Mutating a nanobody against an ABM domain-containing protein

The target is an ABM domain-containing protein from an Acidimicrobiales bacterium: MTVTITIAFEAGEGCRDELVDAMIGVIPDTQAFEGCENIRFVESVDQPGSLLLVEDWASIEHYQRYKAWRAESGTSVLSKGLVKGTPETQVFNPLL

The starting nanobody, numbered sequentially along its chain, is: QVQLQESGGGLVQAGGSLRLSCAASGNITSKWDYGWYRQAPGKEREFVAGIDPRGTHYADSVKGRFTISRDNAKNTVYLQMNSLKPEDTAVYYCAADKGGDFDVYWGQGTQVTVSS

Here is the predicted structure of the unmutated complex.
Amino acid sequence: MTVTITIAFEAGEGCRDELVDAMIGVIPDTQAFEGCENIRFVESVDQPGSLLLVEDWASIEHYQRYKAWRAESGTSVLSKGLVKGTPETQVFNPLL
Amino acid sequence: QVQLQESGGGLVQAGGSLRLSCAASGNITSKWDYGWYRQAPGKEREFVAGIDPRGTHYADSVKGRFTISRDNAKNTVYLQMNSLKPEDTAVYYCAADKGGDFDVYWGQGTQVTVSS
């Protein structure tokens, strides 16, 4: 069953451009992974540095396999302080 | 499954030193990214120092005074804090990220209070 994943995160002070570049660098691998159907990476109009990934996956199992694979590569986002706090991940069933 | 426990906080005079520890348990590896963050009353949580397989990173405000390190055999990350200032007073949190997929785990925090 198709699922939609959202990840909301806030760039650390002075870190917006570096965070955006880091995410753009890893998204092609995500787009190519089995079961990834769509990715959008967007920024809030009213709050610069407030970022959202929106991903559609063929199933939660496909997403979980992707997460296991991604854990081997790392992004240094947390350890470089590129984000202010905990990114918020949510999982949605599509209604449309 | 992953739990992080900070220790080593306390009250110290300005100019003093403390060493914080973050013991990790559960299914965690040396490839994970770690960070120390801190939050003072009425302020946003801010980055202090981080360590990952590629190196170490420091906020400008602590560079030269704080040192992050890890002991892979003990699954423990350390923050050596020297030349402490009253501005360093905060709750210090350890965080771990499994490969940067934003599956972040946080400890409960340890209080550091630096008196003048």

All structures and outcomes here come from computational predictions of the binding interface, and none has been measured.

1. What's the likely effect of D52→L, at a CDR2 residue that hydrogen-bonds to the target's S76 and S79 and rests against S79? Likely a large loss in binding, so the starting design stays. The mutant has no reliably predicted position on the target. Leucine is close to aspartate in shape but cannot hydrogen-bond through its side chain, which suggests that these serines need a polar partner.

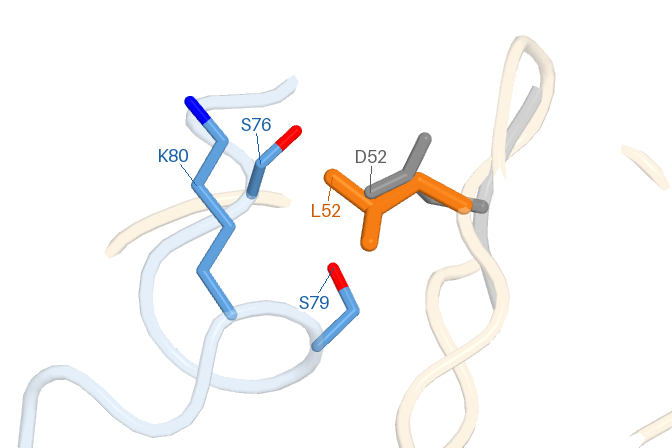
D52→L is overlaid on the earlier design's pose near target S76, S79 and K80, with the old side chain gray, the new one orange and target residues blue. The close-ups each come from a single predicted structure, whose polar contacts are dashed; the description keeps to bonds found in a majority of the models.

2. The binder's D52 bonds to those target serines, and its D97 in CDR3 lies against target L78. Can a mutant with D52→V and D97→H out-bind the best design so far? No, it is predicted to fall far short, with no dependable binding arrangement. Valine removes the same hydrogen bonds as leucine, which could be enough to explain the loss. The histidine's own effect cannot be separated.

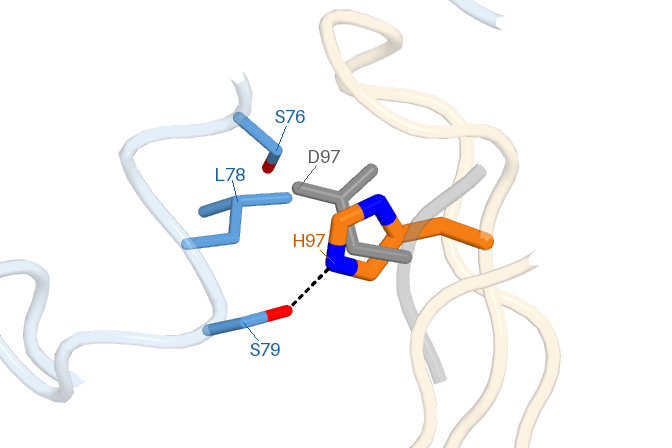
D97→H is shown with target S76, L78 and S79.

3. Besides its serine-binding D52, the binder has A95 against target L78 and G99 grazing target R70, A71, G74 and T75. Do D52→Y, A95→L and G99→S together make a better, worse or equivalent binder? A much worse one, by prediction, and its placement is uncertain. Tyrosine can hydrogen-bond, but its ring probably carries the hydroxyl too far out to replace aspartate. Either CDR3 mutation may also contribute.

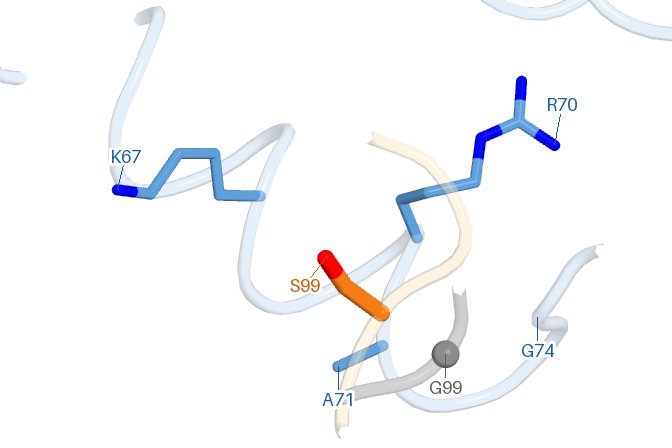
G99→S is shown with target K67, R70, A71 and G74.

4. In CDR1, D33 hydrogen-bonds to the backbone of target S76 and touches S79. G50 in CDR2 just brushes that same S79, and D103 in CDR3 forms a salt bridge with target K67. Do D33→G, G50→M and D103→E improve binding? No, predicted binding is far worse, and no convincing complex emerges. A lost hydrogen bond, crowding near the target's S79 or an overlong acid could each be responsible.

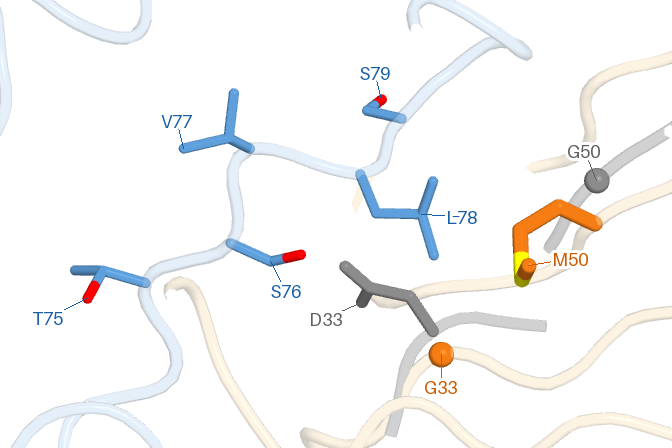
D33→G and G50→M are shown with target T75, S76, V77, L78 and S79.

5. What's the likely effect of G99→N alone, where CDR3 skims the target's R70, A71, G74 and T75? Likely no real change, and the mutation is not kept. The asparagine settles against target A71, and the binder's framework Y37 gains a hydrogen bond to the backbone of target V83. There seems to be room for a modest polar side chain here, but little reward.

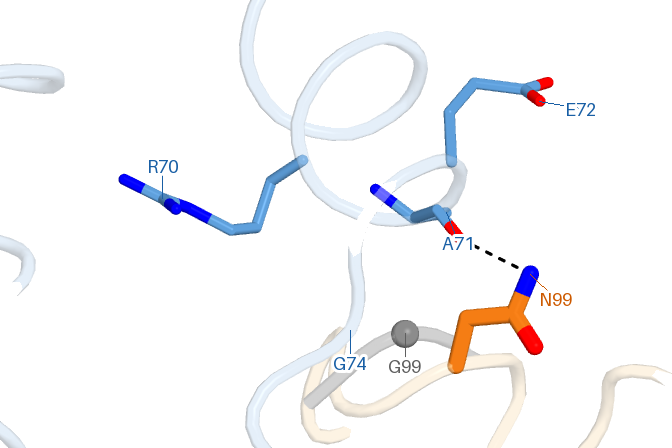
G99→N is shown with target R70, A71, E72 and G74.

6. G35 in CDR1 makes only faint contact with target L78. Can G35→R out-bind the best design so far? No, the prediction is a tie, so glycine stays. The arginine lies against target L78 and hydrogen-bonds to its backbone, while the binder's Y37 switches from that backbone to target V83. The binder's R54 picks up target T75, but its D33 lets go of target S76 and S79. The gains and losses appear to cancel.

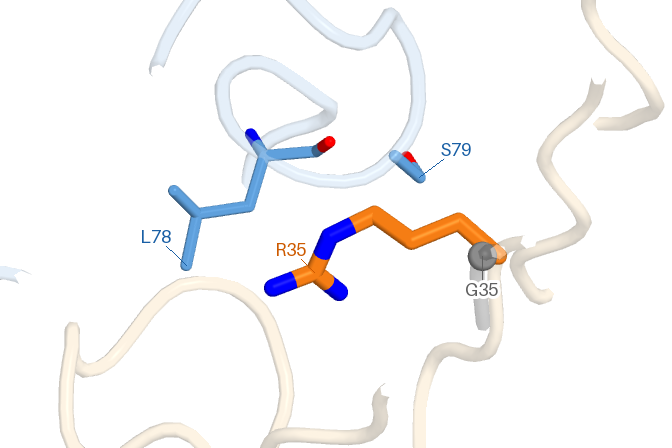
G35→R is shown with target L78 and S79.

7. Is the binder better, worse or equivalent with Y34→F, at a CDR1 residue that hardly reaches target S79? Equivalent, as modelled, and the mutation is left out. Phenylalanine makes the same marginal contact, so the missing hydroxyl probably had no job at the interface.

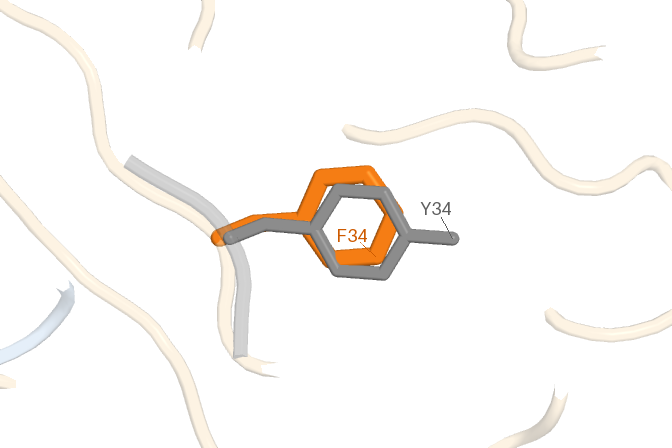
Y34→F is shown, with no target residue close enough to draw.

8. R54 in CDR2 hydrogen-bonds to target S76, and K98 in CDR3 leans on target A71. Do R54→N and K98→F make the nanobody bind better? No, it is predicted to bind worse, and neither is kept. The asparagine finds no lasting partner, the phenylalanine scarcely meets target A71, and the binder's K31 loses its salt bridge with target E72. An aromatic ring may suit this acidic neighborhood less than lysine does, though the two mutations cannot be judged separately.

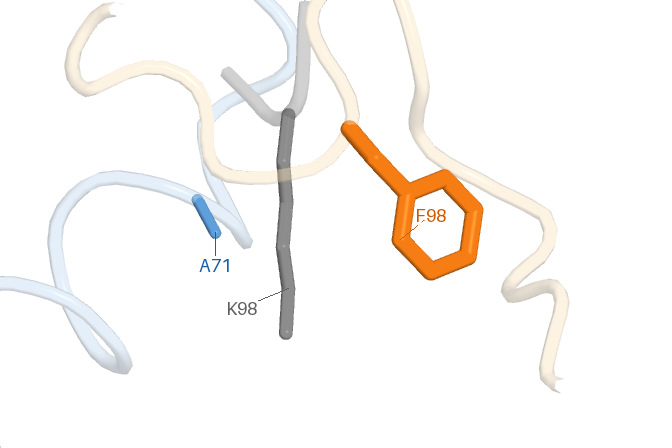
K98→F is shown with target A71.

9. What's the likely effect of R54→D, which reverses the charge of the binder residue hydrogen-bonded to target S76? Likely a gain in binding, and this becomes the best design so far. The binder's D54 and D52 both form salt bridges with target K80, although D52 gives up its hydrogen bond to target S76. In the framework, Y37 gains a bond to the backbone of target V83, and W106 meets target L78. An acid probably complements the target's lysine in a way that neither arginine nor neutral asparagine can.

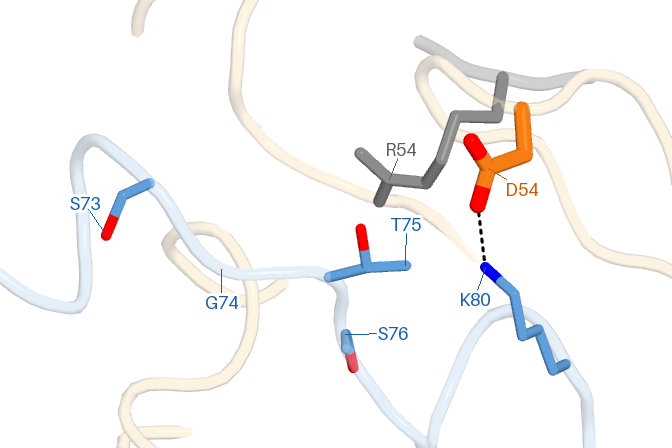
R54→D is shown with target S73, G74, T75, S76 and K80.

10. The binder's G50 sits at the edge of target S79, its H57 rests on target K80, and its D97 now only grazes target L78. Can G50→P, H57→R and D97→E out-bind the best design so far, which carries D54? No, the mutant is expected to fall far short, and it cannot be placed with confidence. Proline may distort the start of CDR2, and arginine may repel the target's K80, but no single mutation can be blamed.

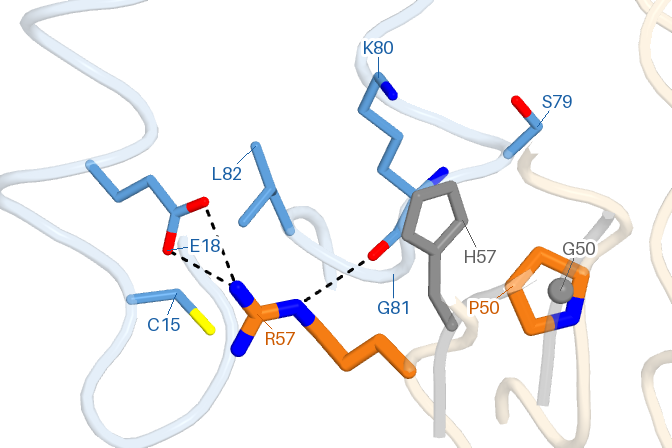
H57→R and G50→P are shown with target residues including S79, K80, G81 and L82.

11. The binder's D52 now holds target S79 by a hydrogen bond and K80 by a salt bridge, while its G99 remains lightly in touch with target R70, A71, G74 and T75. Do D52→E and G99→W give a better, worse or equivalent binder? A far worse one in the prediction, with no trustworthy arrangement on the target. Glutamate keeps the charge but may overreach, and tryptophan may be too bulky where asparagine fitted. Either could account for the loss.

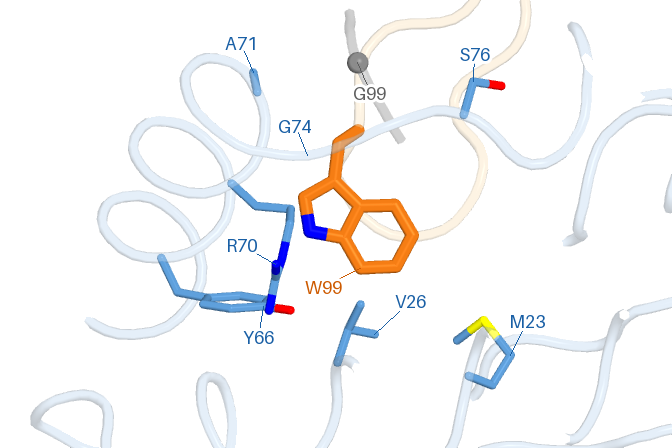
G99→W is overlaid on the earlier design's pose near target residues including Y66, R70, A71 and G74.

12. H57 in CDR2 touches target K80. In CDR3, G100 is only just in contact with target R70 and T75, and V104 lies against target L78 and T86. Does binding go up with H57→Y, G100→I and V104→F? No, it is predicted to go down, so the best design so far stands. The tyrosine touches target S79 and K80, the isoleucine meets target V26 and R70, and the phenylalanine adds target P87. However, the binder's D52 and D54 lose their salt bridges with target K80, and its Y37 loses the bond to target V83. Those losses may outweigh the added packing.

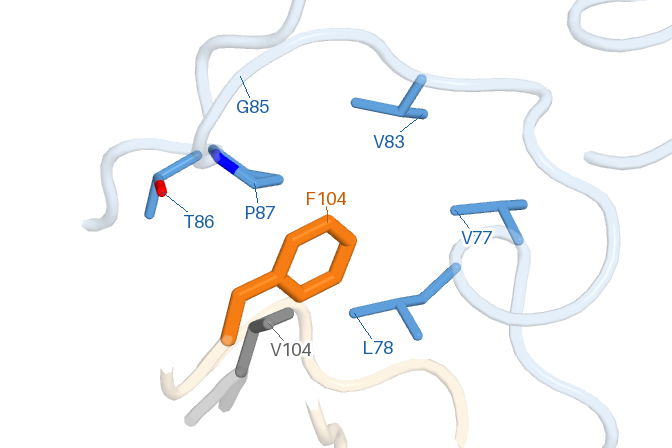
V104→F is shown with target V77, L78, V83, G85, T86 and P87.

13. P53 in CDR2 has no consistent target contact, and the binder's V104 touches target L78 and T86. What's the likely effect of P53→R with V104→F? Likely a gain in binding, and both join D54 in the best design so far. The arginine only brushes target S73 and G74, while the phenylalanine spreads across target V77, L78, V83, G85, T86 and P87. The binder's Y37 and W106 release target V83 and L78, respectively. Filling this largely nonpolar patch is a plausible source of the gain, but the ring is not tested alone and made fewer contacts in the previous mutant.

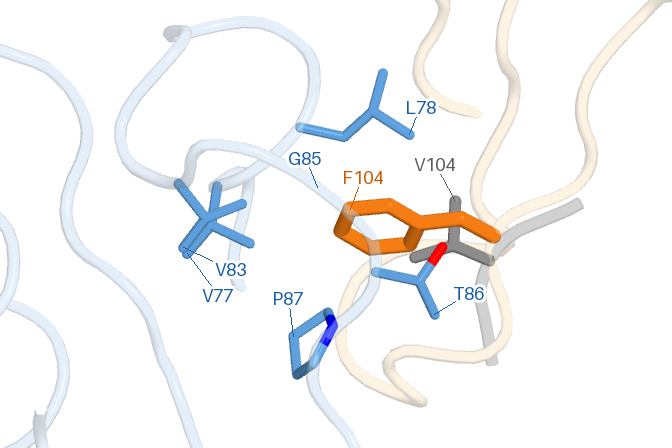
V104→F is shown among target V77, L78, V83, G85, T86 and P87.

14. W32 in CDR1 has no regular partner on the target. The binder's D97 touches target L78, and its G100 skims target R70 and T75. Can W32→Y, D97→E and G100→M out-bind the best design so far? Yes, they are predicted to, and all three are carried forward. The tyrosine still makes no steady contact. The glutamate hydrogen-bonds to target S76 and the backbone of V77 and L78, the methionine nestles against target M23, R70 and V77, and the binder's K31 regains its salt bridge with target E72. The longer acid and flexible hydrophobic chain probably reach what their predecessors could not, though the credit is shared. Glutamate's appearance here suggests that its companions caused the trouble in mutant 10.

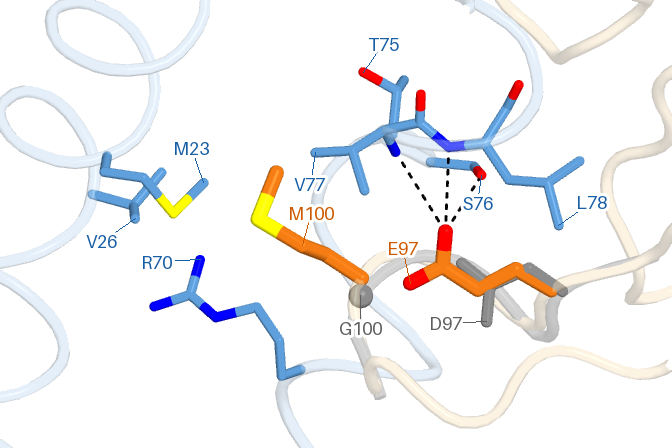
G100→M and D97→E are shown with target M23, V26, R70, T75, S76, V77 and L78.

15. Is the binder better, worse or equivalent with A96→L, at a CDR3 residue on the fringe of target L78? Worse, according to the prediction, so alanine stays. Leucine gets no better hold on target L78. The binder's F102 gains target F9, but its D101 loses target K67 and A71, and its F104 loses target G85. The extra bulk may nudge CDR3 out of place.

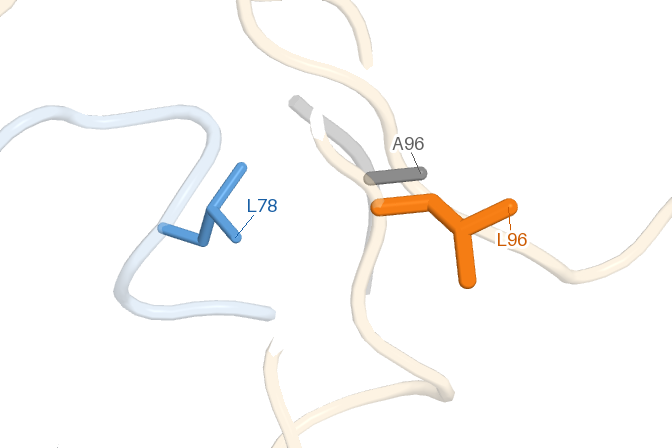
A96→L is shown with target L78.

16. I51 in CDR2 has only a glancing contact with target S79. Does I51→V make the nanobody bind better? No, predicted binding stays about the same, and isoleucine is retained. Valine keeps that faint contact, so the trimmed carbon seems to matter little to the interface.

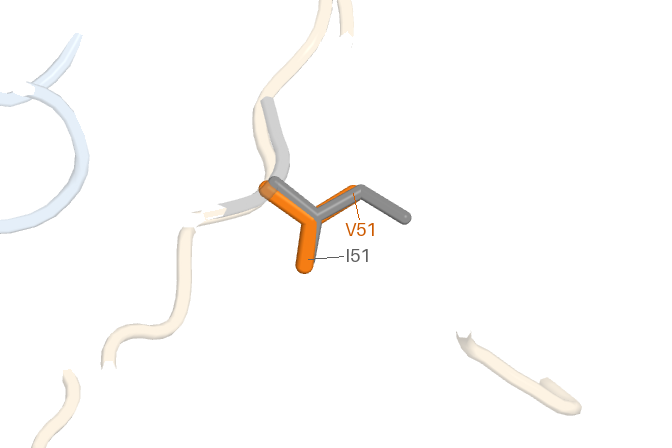
I51→V is shown, with no target residue near enough to draw.

The best design overall is mutant 14, which carries W32→Y, P53→R, R54→D, D97→E, G100→M and V104→F. It is predicted to bind far better than the starting nanobody, through a confidently modelled interface.

Its sequence is: QVQLQESGGGLVQAGGSLRLSCAASGNITSKYDYGWYRQAPGKEREFVAGIDRDGTHYADSVKGRFTISRDNAKNTVYLQMNSLKPEDTAVYYCAAEKGMDFDFYWGQGTQVTVSS

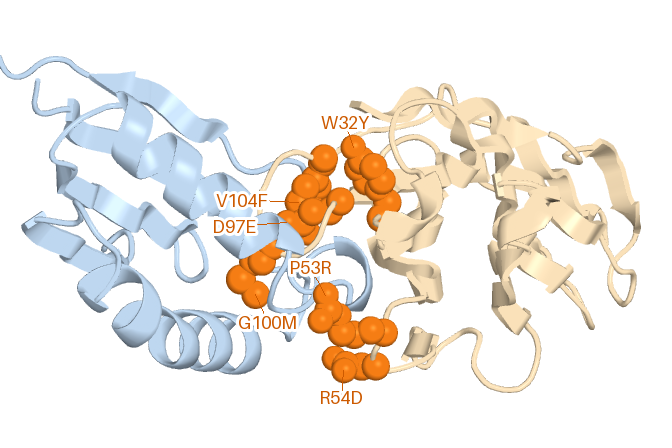
The whole final complex is shown with the target pale blue, the binder pale orange and the side chains that differ from the start as orange spheres.

What does this target want from a binder? The predictions favor short acids at binder positions 52 and 54, facing the target's S79 and K80. R54→D is the only gain traced to a single mutation, and every mutant that replaces D52 fares far worse. In CDR3, the favored design has glutamate at 97 to bond with the target's S76–L78 stretch, methionine at 100 against its M23, R70 and V77, and phenylalanine at 104 over its V77, L78 and V83–P87 patch, although each arrived with other mutations.

The favored design also keeps the binder's F102 against target I7, M23, V77 and P87, and its framework Y37 and F47 along target L78–G81. Opposite charges complete the interface, with binder K31 and K98 at target E72, binder D103 at target K67, and binder E44 at target K84.

The predictions argue against replacing the binder's D52, adding bulk at its position 96, or gaining packing at the cost of the salt bridges to target K80. The single mutations tried at binder positions 34, 35, 51 and 99 bring no expected benefit, even when they create new contacts.